Client: The target is a Roadblock/LAMTOR2 domain-containing protein from Sphaerotilaceae: MRASKDELSQAVDTLAQRPGIRGCALVEAGSGMVWTAHGELAAQASLWEAASDHWRLHRRHAAHFGCLGDFIAVALYHADGLIAVFRCAADPELLFIAVGQHRAVDWPTLQRMGMRIGELVAGRG

The starting minibinder is: SLERLEDAIREFREQVASAARAVLRYLRSSSDGVSKEEKKEVLRQFKGFVKRQLRRVLDVADEVARE

Here is the predicted structure of the unmutated complex.
Amino acid sequence: MRASKDELSQAVDTLAQRPGIRGCALVEAGSGMVWTAHGELAAQASLWEAASDHWRLHRRHAAHFGCLGDFIAVALYHADGLIAVFRCAADPELLFIAVGQHRAVDWPTLQRMGMRIGELVAGRG
Amino acid sequence: SLERLEDAIREFREQVASAARAVLRYLRSSSDGVSKEEKKEVLRQFKGFVKRQLRRVLDVADEVARE
Repeated sequence: MRASKDELSQAVDTLAQRPGIRGCALVEAGSGMVWTAHGELAAQASLWEAASDHWRLHRRHAAHFGCLGDFIAVALYHADGLIAVFRCAADPELLFIAVGQHRAVDWPTLQRMGMRIGELVAGRG
Repeated sequence: SLERLEDAIREFREQVASAARAVLRYLRSSSDGVSKEEKKEVLRQFKGFVKRQLRRVLDVADEVARE
């Protein structure tokens, strides 16, 4: 059993409606290809792809950071916003990416909700 | 430098391969679940992705040519 793309799209759209969020996307980790994106920034595919490059860059160098334990997330601070990237599913490997105002967004709650979206993909073969 | 172009080409190959595997796996895993419309949309997204990654390689090539 697997979640349909429509089910994932609806779940991501719900998260994109949260206070302070400018957009959210579910992205294939190895490439940056967008499965679905919602919110003000949804149509900016290059933004989601570029954000995922930071995940891949850090992952390539992960051996240097083994003393810190598992790599969990990337946070990219900008003058007018924050981009958060974290793996929400292992197989297929998916990244959840959110863009929002760093002080207006409840990032811990968003991360938990993003992980629940990843659970919808669990068992997809 | 030529190293930047070489790196961009390698990334293009790896990213397109990863995206292709993910798309094919999704379409195959749903022998009775993926509608014709959803299949078209997934393939359209994949094509757009490939075009954007190729554009990135070409932009790097232009930058290297100006060095």

Consultant: All structures and outcomes here come from computational predictions of the interface, not from measurements.

Client: The starting design is our reference. Its Phe46 rests against the target's Met33. What does F46E do?

Consultant: Predicted binding is much weaker, and the variant has no reliable placement on the target. Glutamate probably puts a charge where Met33 needs a hydrophobic partner.

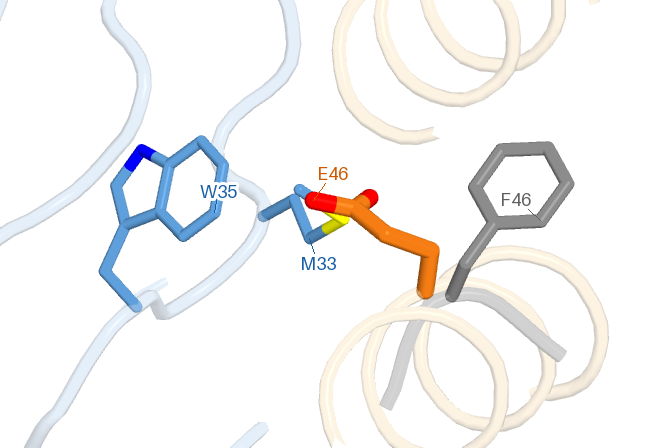
F46E overlaid on the reference pose near target Met33 and Trp35, with the old side chain gray, the new one orange and target residues blue. Here and below, any dashes link polar atoms that lie close in one sampled model; the text goes by what most predictions agree on, which may be fewer bonds.

Client: Binder Arg52 lies against the target's Ala45 and Glu49, forming a salt bridge with the latter. What about R52N?

Consultant: That is predicted to be very harmful. Asn52 makes no lasting contact, and binder Arg56 switches from target Asp53 to Glu49. Asparagine seems to lack the reach and charge this site needs.

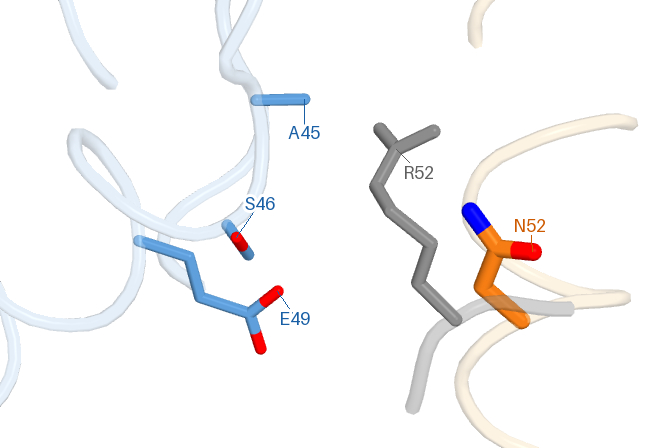
R52N with target Ala45, Ser46 and Glu49.

Client: And Q45T? Binder Gln45 hydrogen-bonds to the target's Lys5 and the backbone of its Trp35.

Consultant: The variant underperforms in silico. Thr45 touches target Met33 but makes neither hydrogen bond, presumably because it is too short.

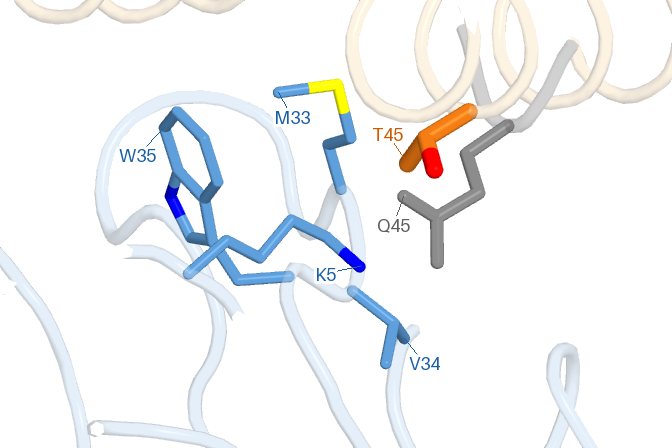
Q45T with target Lys5, Met33, Val34 and Trp35.

Client: Binder Ala22 sits against the target's Glu28. How does A22K fare?

Consultant: It is expected to reduce affinity sharply, and no dependable pose emerges. Despite the nearby acid, the site includes target Trp35 and Pro92, whose nonpolar surfaces may suit a charged group poorly.

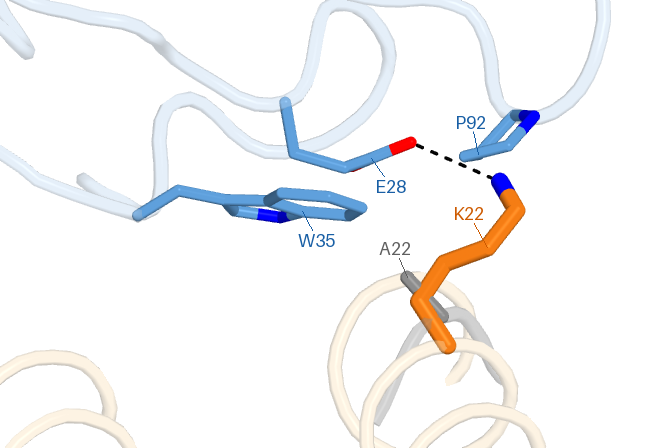
A22K with target Glu28, Trp35 and Pro92.

Client: In S18Y/Q53M, binder Ser18 hydrogen-bonds to target Glu28 and touches Gly30, while binder Gln53 hydrogen-bonds to target Glu49. What happens?

Consultant: This is expected to be a far weaker binder, with no settled position. Tyrosine may be too large, and methionine cannot replace glutamine's hydrogen bond, but their effects cannot be separated.

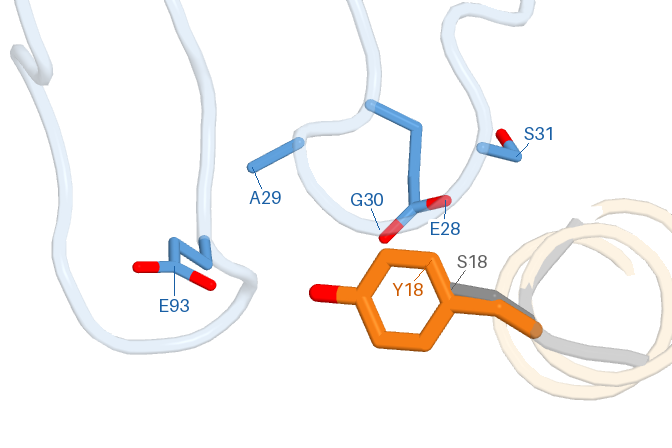
S18Y overlaid on the reference pose near target Glu28, Gly30 and Ser31.

Client: What about Y26I? Binder Tyr26 leans on the target's Trp35 and hydrogen-bonds to its Lys5 backbone.

Consultant: Predicted binding is far weaker, and the docking becomes uncertain. Isoleucine has neither the ring nor the hydroxyl, so hydrophobicity alone appears insufficient.

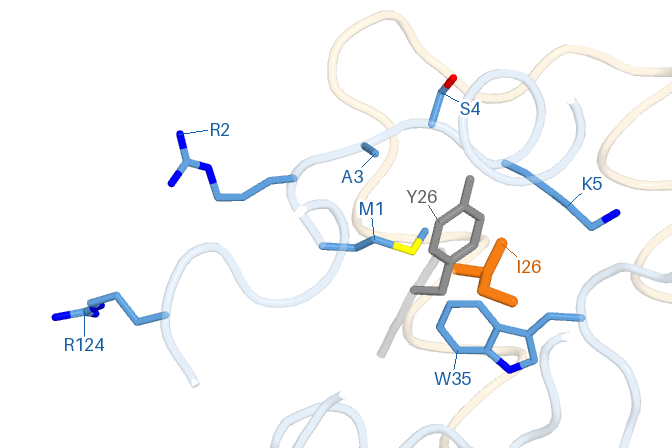
Y26I with target Lys5, Trp35 and neighboring residues.

Client: Binder Ser29 has no consistent contact with the target. Does S29N matter?

Consultant: It is predicted to be harmless, with no real gain. Asn29 stays out of contact too, and the reference keeps its serine.

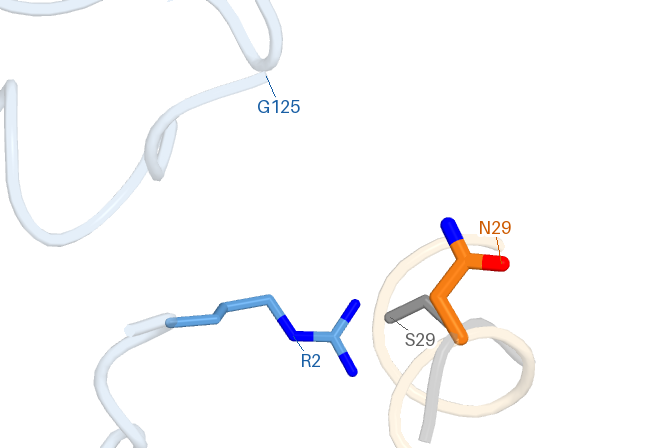
S29N with target Arg2 and Gly125.

Client: S30N/V34I changes binder Ser30, in the first helix, and Val34, in the loop. Neither steadily touches the target.

Consultant: Predicted binding is about the same, so neither mutation is kept. Asn30 only grazes target Met1 through Ser4, probably too lightly to matter, and Ile34 remains unengaged.

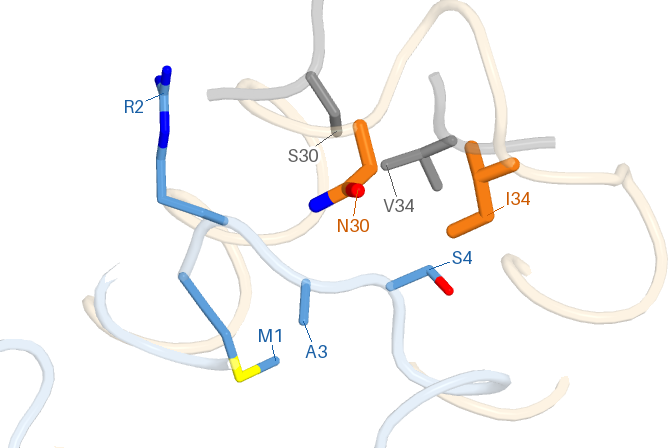
S30N/V34I with target Met1, Arg2, Ala3 and Ser4.

Client: How about F49L/R52K? Binder Phe49 covers target Ser31, Gly32, Met33 and Glu49, and Arg52 meets target Ala45 and Glu49.

Consultant: The pair underperforms badly in silico. Leu49 reaches only Ser31 and Met33, while Lys52 keeps the Glu49 salt bridge but loses the packing. These conservative swaps seem to sacrifice surface coverage, though either could be responsible.

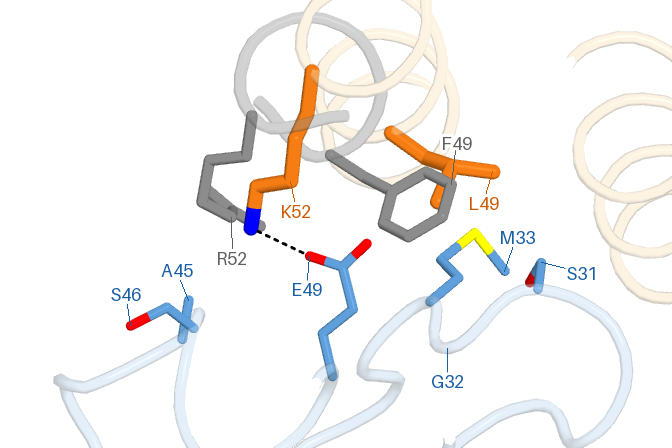
F49L/R52K with target Ser31, Gly32, Met33, Ala45 and Glu49.

Client: What does Q45V do at the binder glutamine that bonds to target Lys5 and Trp35?

Consultant: It is expected to reduce affinity. Like threonine, valine touches target Met33 and gives up both hydrogen bonds, suggesting that a short, branched side chain cannot replace a long, polar one here.

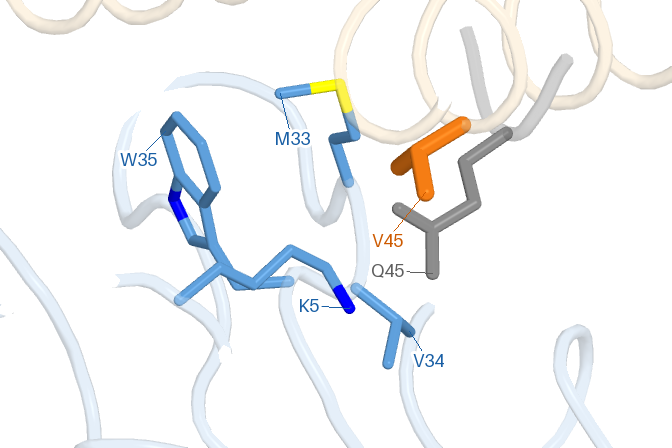
Q45V with target Lys5, Met33, Val34 and Trp35.

Client: And A19S/E41G? Binder Ala19 nestles against target Met33, while binder Glu41 just brushes target Lys5.

Consultant: Together they are predicted to be very harmful, leaving no trustworthy pose. Serine adds polarity beside Met33, and glycine may destabilize the second helix. Either or both could explain it.

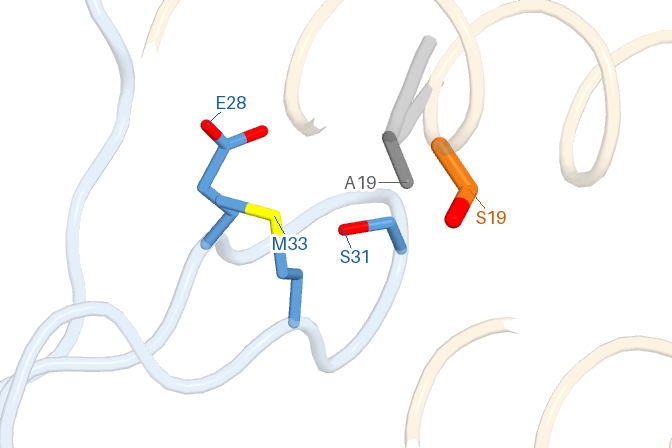
A19S with target Glu28, Ser31 and Met33.

Client: F46I/F49I replaces the binder's Phe46, on target Met33, and Phe49, on target Ser31 through Met33 and Glu49. What is the prediction?

Consultant: Expect a much weaker binder, with no clear binding mode. Isoleucine is hydrophobic, but its branched shape probably cannot reproduce the broad surface of these rings.

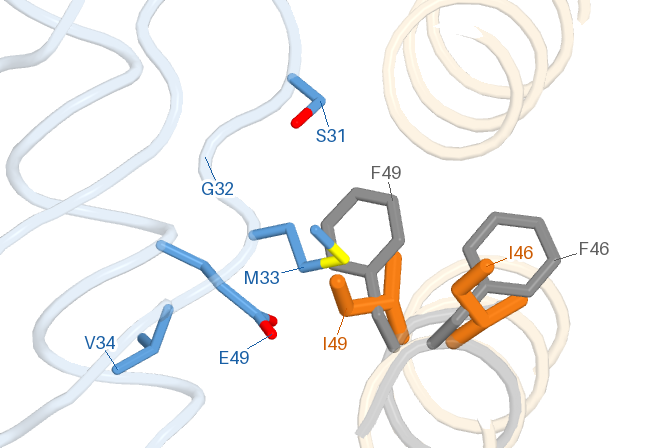
F46I/F49I overlaid on the reference pose near target Ser31, Gly32, Met33 and Glu49.

Client: What about S18D/R25E? Binder Ser18 bonds to target Glu28, and binder Arg25 forms a salt bridge with target Asp91.

Consultant: Predicted binding is much weaker. Asp18 still touches Gly30 and gains a hydrogen bond to the target's Ser31 backbone, but sits close to the like-charged Glu28. Glu25 loses the salt bridge. Both plausibly suffer from facing acidic partners.

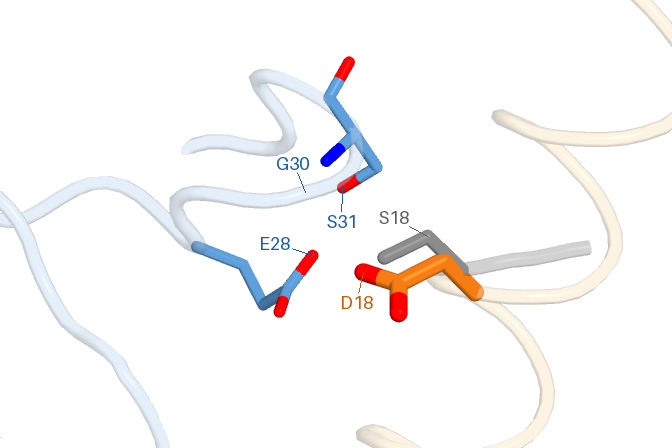
S18D with target Glu28, Gly30 and Ser31.

Client: And S18N alone, at that same serine beside target Glu28 and Gly30?

Consultant: This one is predicted to be harmless, though no improvement, so serine stays. Asn18 touches target Gly30 and Ser31 and hydrogen-bonds to the Gly30 backbone, which may offset losing the bond to Glu28.

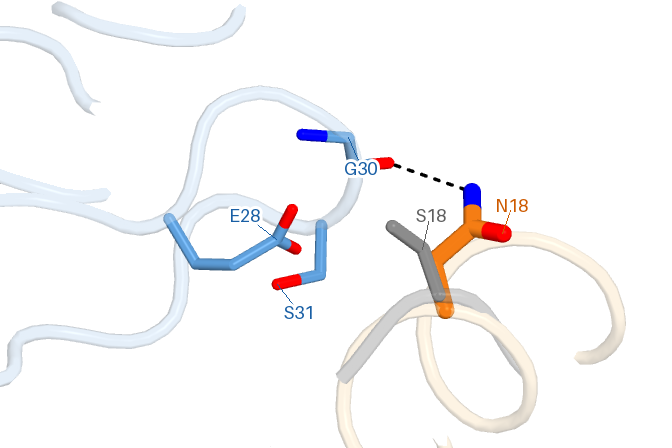
S18N with target Glu28, Gly30 and Ser31.

Client: How does A22F fare, replacing the binder alanine that touches target Glu28?

Consultant: It outperforms the reference in silico and takes its place. Phe22 contacts target Met1, Glu28, Met33, Trp35, Pro92 and Leu94, and binder Tyr26 gains packing against target Ser4 and Lys5. The ring apparently fills a largely hydrophobic hollow that alanine leaves open and lysine suits poorly.

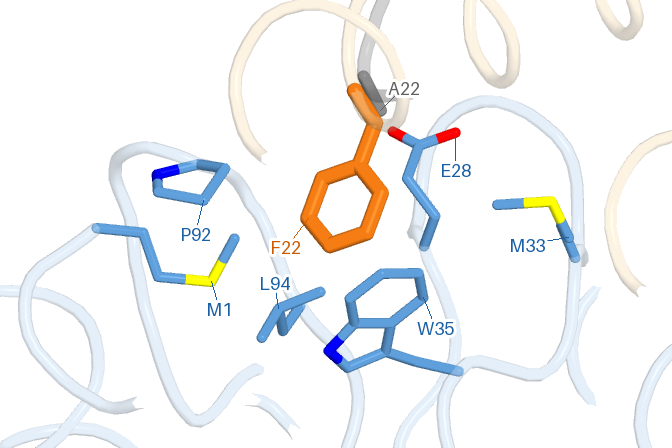
A22F with target Met1, Glu28, Met33, Trp35, Pro92 and Leu94.

Client: With Phe22 in place, what about V23L/F49I? Binder Val23 touches target Met33, as does Phe49, which also covers the surface beside it.

Consultant: The pair is expected to reduce affinity greatly, and its pose is unreliable. Leu23 might crowd Met33. Every variant replacing Phe49 fares poorly, which points to that ring, although each carries another mutation too.

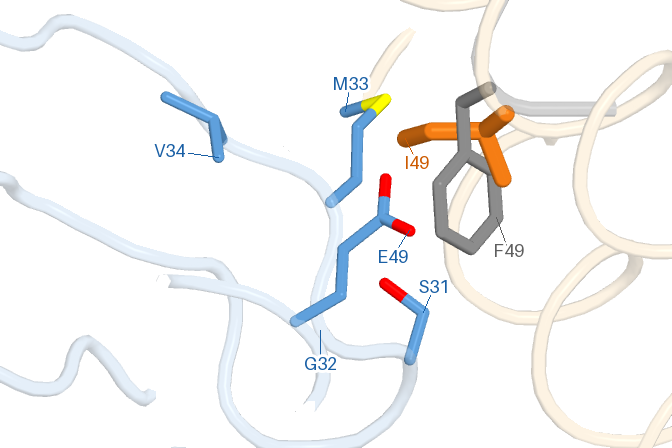
F49I overlaid on the reference pose near target Ser31, Gly32, Met33 and Glu49.

Client: And Q15K/S30H? In the reference, binder Gln15 rests on target Ser31, and binder Ser30 has no regular partner.

Consultant: This is expected to be a stronger binder, and it becomes the reference. Lys15 keeps the Ser31 contact and forms a salt bridge with target Asp53, despite the target's positive Arg56 nearby. His30 hydrogen-bonds to the backbone of target Met1 and Arg2. Either new interaction, or both, could account for the gain.

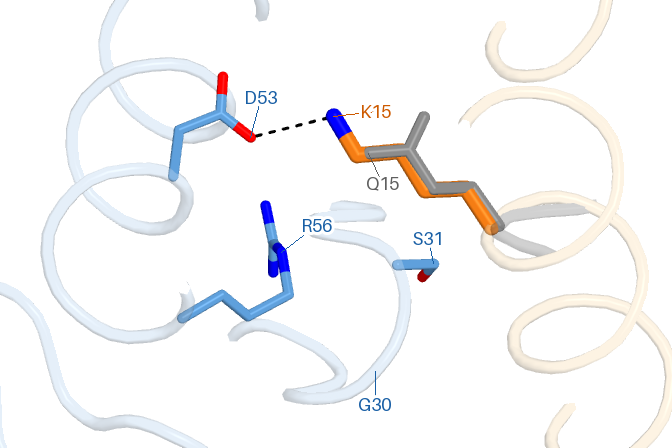
Q15K with target Gly30, Ser31, Asp53 and Arg56.

Client: Binder Ser18 still bonds to target Glu28 and touches Gly30. What does S18H do?

Consultant: Predicted binding is essentially unchanged, so serine stays. His18 lies against target Gly30 and Ser31, perhaps making up for the lost hydrogen bond. Evidently the position can accept some larger side chains.

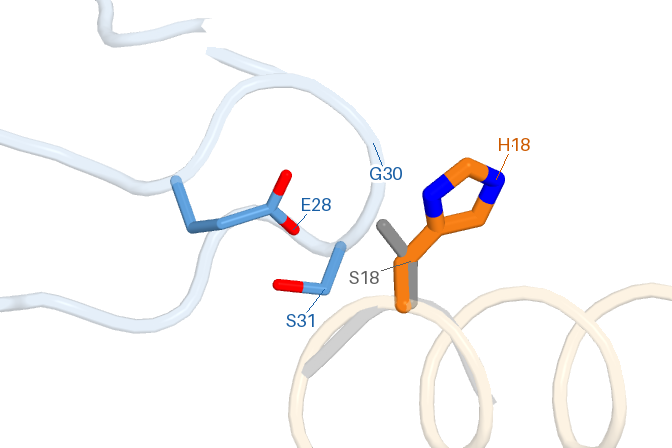
S18H with target Glu28, Gly30 and Ser31.

Client: Which design is best overall?

Consultant: The one carrying Q15K/A22F/S30H, which has a confidently modelled interface and far stronger predicted binding than the start: SLERLEDAIREFREKVASAARFVLRYLRSHSDGVSKEEKKEVLRQFKGFVKRQLRRVLDVADEVARE

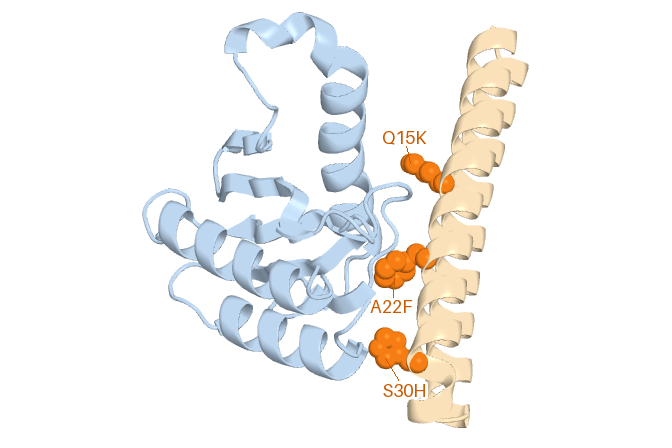
The final complex, with the target pale blue, the binder pale orange and side chains that differ from the start as orange spheres.

Client: What does this target want from a binder?

Consultant: The predictions favor a hydrophobic center around the target's Met33 and Trp35. On the binder, that means phenylalanine filling the hollow at 22, tyrosine supplying a ring and a hydrogen bond at 26, and phenylalanine at 46 and probably 49. Small, nonpolar Ala19 and Val23 complete the patch, though neither is changed alone.

Around that center, they favor long polar side chains: binder Gln45 for target Lys5 and the Trp35 backbone, and binder Arg52 for target Glu49. The best design also pairs its Lys15 and Arg56 with target Asp53, Arg25 with target Asp91, Gln53 with target Glu49, and His30 with the target's N-terminal backbone, although their individual contributions are unresolved. Binder position 18 accepts serine, asparagine or histidine, and Ser29 and Val34 appear to matter little.

The predictions argue against charges in the hydrophobic center, aliphatic replacements for its rings, shorter side chains at 45 and 52, and probably acidic residues facing the target's Glu28 and Asp91.